Designing an antibody against a bacterial universal stress protein

How can an antibody cover exposed, greasy helical side chains while also satisfying the charged groups around them? That is the problem posed by this site on a bacterial nucleotide-binding universal stress protein of the UspA family.

Target sequence: MLKILIAVDGSELSLDGVHHALALVRQGLKASIVLANVQEPATLYELVTTRDPDLIAAASLEAGDHLMASARALLDAAGVAYETDVGVGDVAHTLVDMIERSGSDMIVIGAKGQGAISSALLGSVSQEVAHASPVPVTIVKHADPRDASDGDMAEDVPD

Starting antibody Fv: VH: QVQLRESGPGLVKPSQTLSLTCTVSGDSNDDDVLTWNWIRQRPGRGLEWIGYILYNGITNYNPSLRSRIAISLETAKNQLSLRLSSVSAADTAIYYCARLELYDEGETVSGAFAFWGQGTLVTVSS VL: DIQMTQSPSSLSASVGDRVTITCRASHNIDNALNWYQQKPGKAPKLLIYAADNLESGVPSRFSGSGSRTDFTLTISSLQPEDFAAYYCQQIYGNALTFGQGTRLEIK

All structures and binding outcomes here are computed predictions, not measurements. H: and L: mark the antibody's heavy and light chains, each numbered sequentially, and target residues have no prefix. Each candidate is made from the running best and compared with it.

Is binding better after L:Y92W, or not? Prediction: not better; about the same. Tryptophan packs against Y45 as this CDR-L3 tyrosine does, so either ring seems to serve. L:N94 gains contact with T43, while L:D30 loses its hydrogen bond to Y45. The starting design remains the running best.

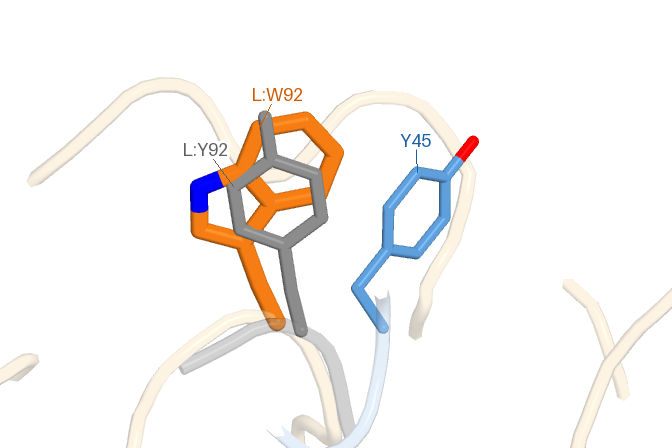
L:Y92W beside Y45, with the old side chain gray, the new one orange and target residues blue. Throughout, dashed lines are the polar contacts of just the one model drawn; a bond that most other predictions lack is treated as absent in the text.

Does H:I58N + H:N60I + L:Y92R + L:L96H confer improved recognition of the target? Prediction: no, recognition worsens greatly. The original residues lie against V88, P41, Y45 and L44, respectively, and the variant has no reliable docked arrangement. Putting polar groups against hydrophobic partners may be costly, but no single change can be blamed.

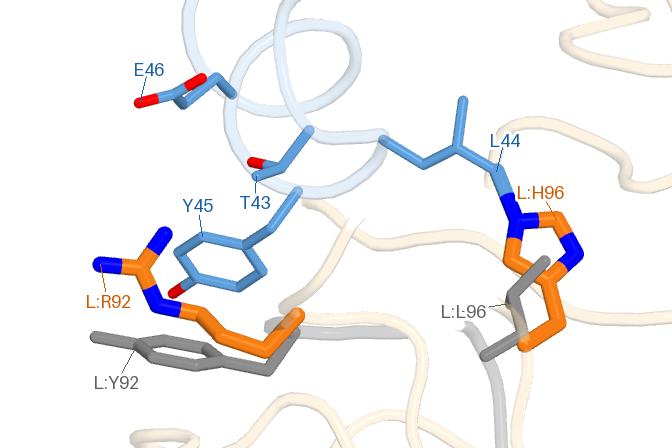
L:Y92R and L:L96H with T43, L44, Y45 and E46.

Does the H:I58K + L:A32S + L:Y92G variant hold on to the target more tightly? Prediction: seemingly not; its grip loosens sharply. Lysine puts a charge where CDR-H2 meets V88, and the light-chain changes alter residues that cushion Y45. The complex cannot be modelled with confidence, so lost hydrophobic packing is only a likely explanation.

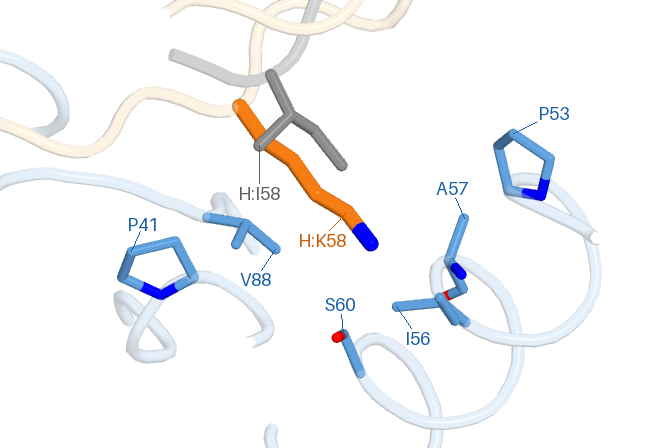
H:I58K among P41, P53, I56, A57, S60 and V88.

Is binding better after H:L102I + L:I91K + L:G93T, or not? Prediction: it is worse. H:I102 still rests on R51, and L:T93, like the glycine, only grazes the target. L:K91 keeps contact with L44 but loses the backbone hydrogen bond to Y45, which also parts from L:D30 and L:A32. That loosening may outweigh new contacts with V48 and P41.

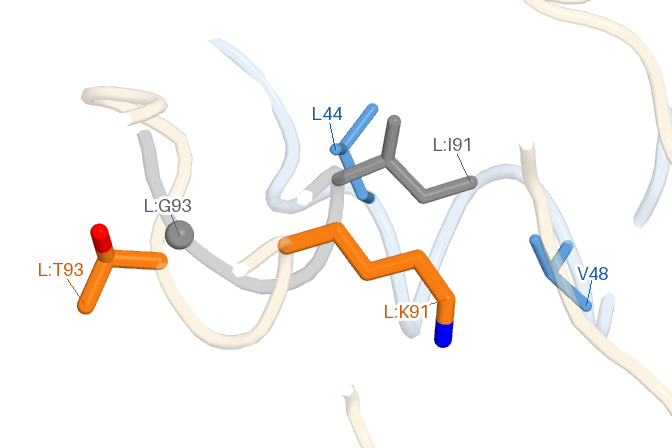
L:I91K and L:G93T with L44 and V48.

Does H:V33I + H:I58V + H:D104V + L:N94R confer improved recognition of the target? Prediction: no, recognition worsens. L:R94 gains a salt bridge to E40 and a hydrogen bond to the P41 backbone, while H:33 still has no steady partner. However, H:V104 gives up the salt bridge to R51, the shorter H:V58 hardly reaches V88, and the H:N56 bond to D54 and H:Y61 packing on D90 disappear. These losses could mask a useful arginine.

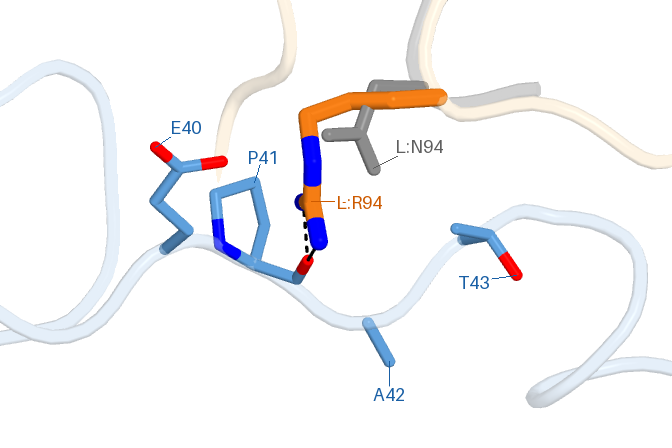
L:N94R with E40, P41, A42 and T43.

Does the H:G111T variant hold on to the target more tightly? Prediction: seemingly not; its grip loosens. Both residues at this CDR-H3 position only brush V48. Some packing is gained elsewhere, but CDR-H2 loses hydrogen bonds to A42 and D54 and its H:N60 contact with P41. The branched threonine may shift how the loops sit.

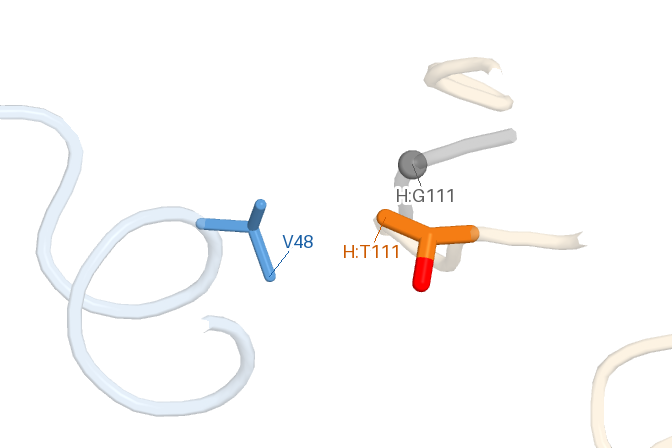
H:G111T near V48.

Is binding better after H:T35S + H:Y61D + L:Y92D + L:L96V, or not? Prediction: it is far worse. No dependable pose emerges. Aspartates replace the rings lying against D90 and H93 and against Y45, plausibly costing packing and bringing like charges together at D90. The other changes trim side chains near L44.

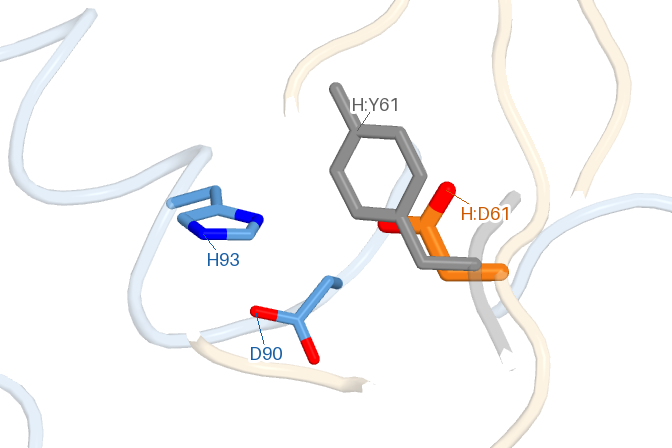
H:Y61D with D90 and H93.

Does H:L34I + H:E107L + L:N94G confer improved recognition of the target? Prediction: yes, recognition improves. In CDR-H1, H:I34 settles against L47 and V48, which the leucine only skims. Beside the new L:G94, L:G93 forms a backbone hydrogen bond with L44, perhaps helped by added flexibility. H:107 has no steady partner before or after, and H:L100 and L:A32 lose their packing. Credit cannot be divided, and all three changes enter the running best.

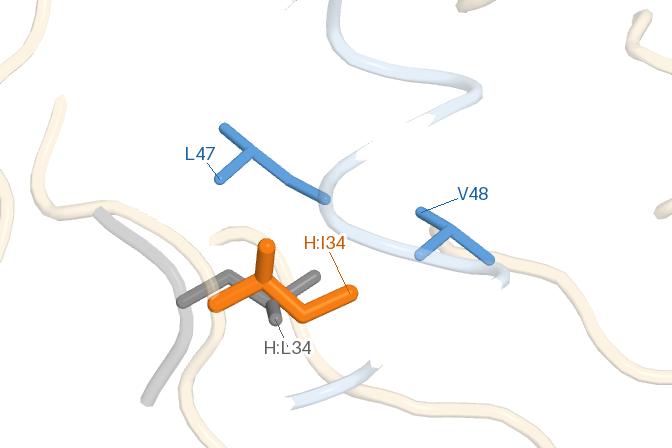
H:L34I with L47 and V48.

Does the H:L100R + L:D30L + L:L96F variant hold on to the target more tightly? Prediction: seemingly not; its grip is far weaker. Leucine cannot make the hydrogen bond from L:D30 to Y45, and arginine and phenylalanine bring charge and bulk close to L44. Crowding is plausible, though no trustworthy pose is available to show it.

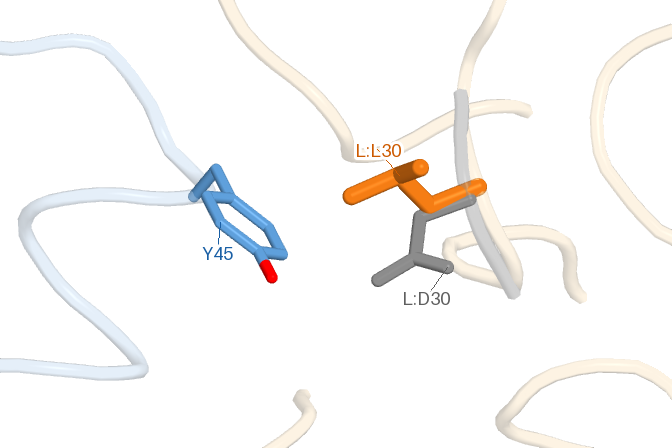
L:D30L near Y45, with the variant laid onto the earlier design's pose.

Is binding better after H:Y52R, or not? Prediction: it is worse. Arginine preserves this CDR-H2 position's hydrogen bond to the A42 backbone and its packing against L44, and other heavy-chain contacts grow. The L:G93 backbone bond to L44 is lost, however. That loss, or a charge beside leucine, may explain the decline.

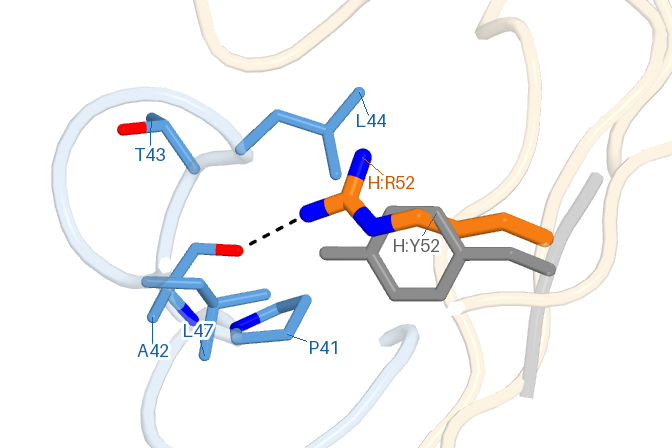
H:Y52R with P41, A42, T43, L44 and L47.

Does H:N56L confer improved recognition of the target? Prediction: no, recognition worsens greatly. The CDR-H2 asparagine hydrogen-bonds to D54, whereas the similarly sized leucine merely brushes D54 and A57. The backbone bond between H:R66 and H93 also goes. This lone change suggests that D54 needs a polar partner.

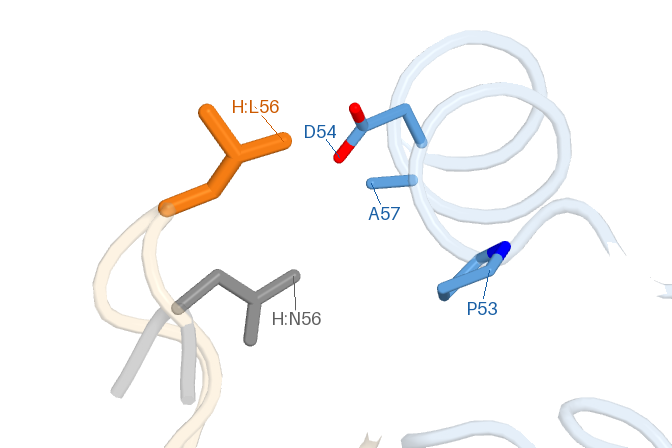
H:N56L with P53, D54 and A57.

Does the L:I91S variant hold on to the target more tightly? Prediction: seemingly yes. Serine gives up the isoleucine's packing on L44 and backbone bond to Y45, and the H:Y52 contact with L44 and L:D30 bond to Y45 vanish too. These losses do not explain the gain, though a smaller residue might ease strain in CDR-L3. The change joins the running best.

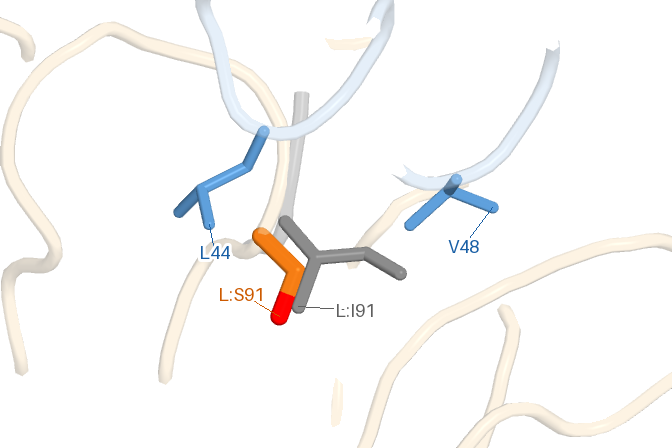
L:I91S with L44 and V48.

Is binding better after H:L102Y + H:S110G + H:G111A + L:G94R, or not? Prediction: better, yes. H:Y102 spans V48 and R51, where leucine packs only on R51. L:R94 replaces a glancing glycine, salt-bridging E40 and hydrogen-bonding to the P41 backbone, this time without the heavy-chain changes that accompanied it earlier. H:110 and H:111 still only skim V48.

Elsewhere, H:D32 pairs with R51 and L:Y92 bonds to the L44 backbone, while the H:Y52 bond to A42 and H:V109 packing on V48 lapse. Tyrosine and arginine are plausible contributors, but neither is tested alone. All four changes are kept.

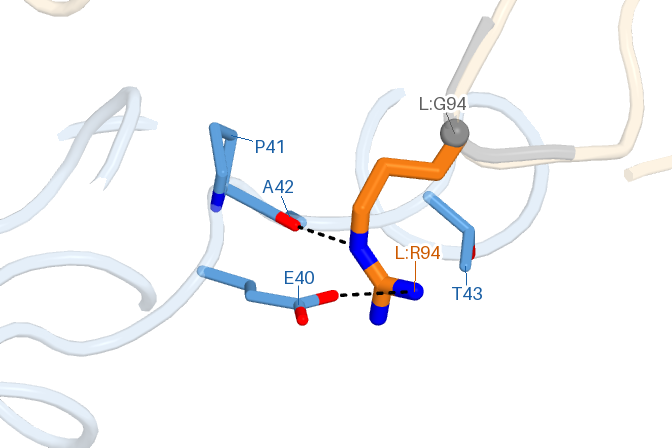
L:G94R with E40, P41, A42 and T43.

Does H:D31Q + H:L54E + H:Y102W + L:G93L confer improved recognition of the target? Prediction: no, recognition worsens greatly. The variant finds no convincing pose. It removes an acid near R51, puts a charge against L47, enlarges the ring over V48 and R51, and adds bulk where the CDR-L3 backbone meets L44. Any of these might be responsible, and the running best stands.

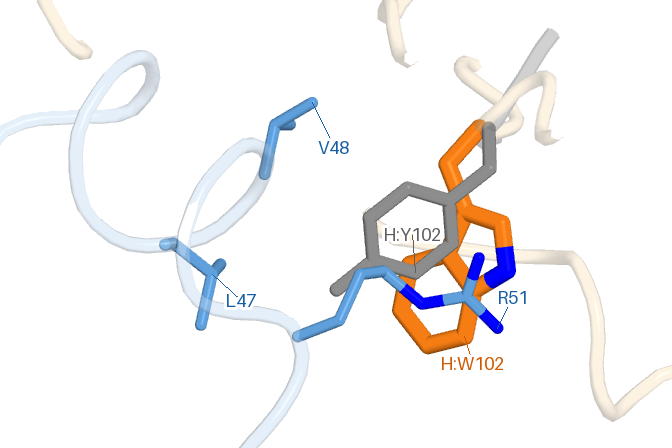
H:Y102W with L47, V48 and R51.

The best design overall carries H:L34I + H:L102Y + H:E107L + H:S110G + H:G111A + L:I91S + L:N94R. It is predicted to bind far better than the start, with a confidently modelled interface.

Final sequence: VH: QVQLRESGPGLVKPSQTLSLTCTVSGDSNDDDVITWNWIRQRPGRGLEWIGYILYNGITNYNPSLRSRIAISLETAKNQLSLRLSSVSAADTAIYYCARLEYYDEGLTVGAAFAFWGQGTLVTVSS VL: DIQMTQSPSSLSASVGDRVTITCRASHNIDNALNWYQQKPGKAPKLLIYAADNLESGVPSRFSGSGSRTDFTLTISSLQPEDFAAYYCQQSYGRALTFGQGTRLEIK

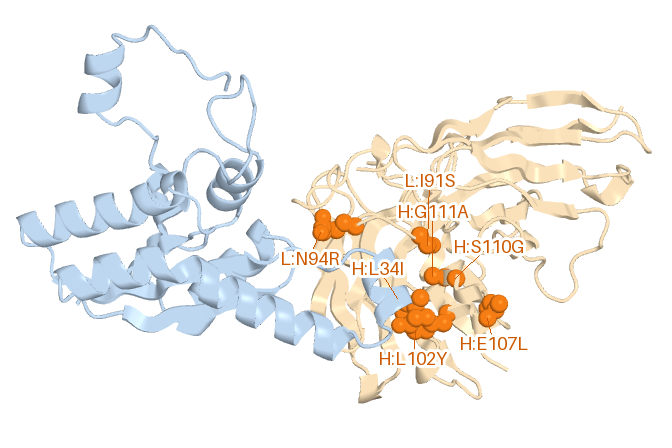
The final complex, with the target pale blue, the binder pale orange and side chains that differ from the start as orange spheres.

So what does this target want? The predictions favor hydrophobic cover for its exposed nonpolar residues: H:I34 and H:L54 on L47, L:L96 on L44, and H:I58 on P41 and V88. They favor aromatic rings at L:92 against Y45, H:102 against V48 and R51, and H:61 against D90 and H93. Small residues at L:91 and L:93 suit a CDR-L3 whose backbone bonds to L44 and Y45.

Around that core, the favored design supplies matching polar partners: H:N56 for D54, L:R94 for E40, H:D32 for R51, and framework H:R66 for D90 and E128. Single changes argue against leucine at H:56, arginine at H:52 and threonine at H:111. Combined changes suggest, less certainly, avoiding new charges against the hydrophobic patches and extra bulk near L44.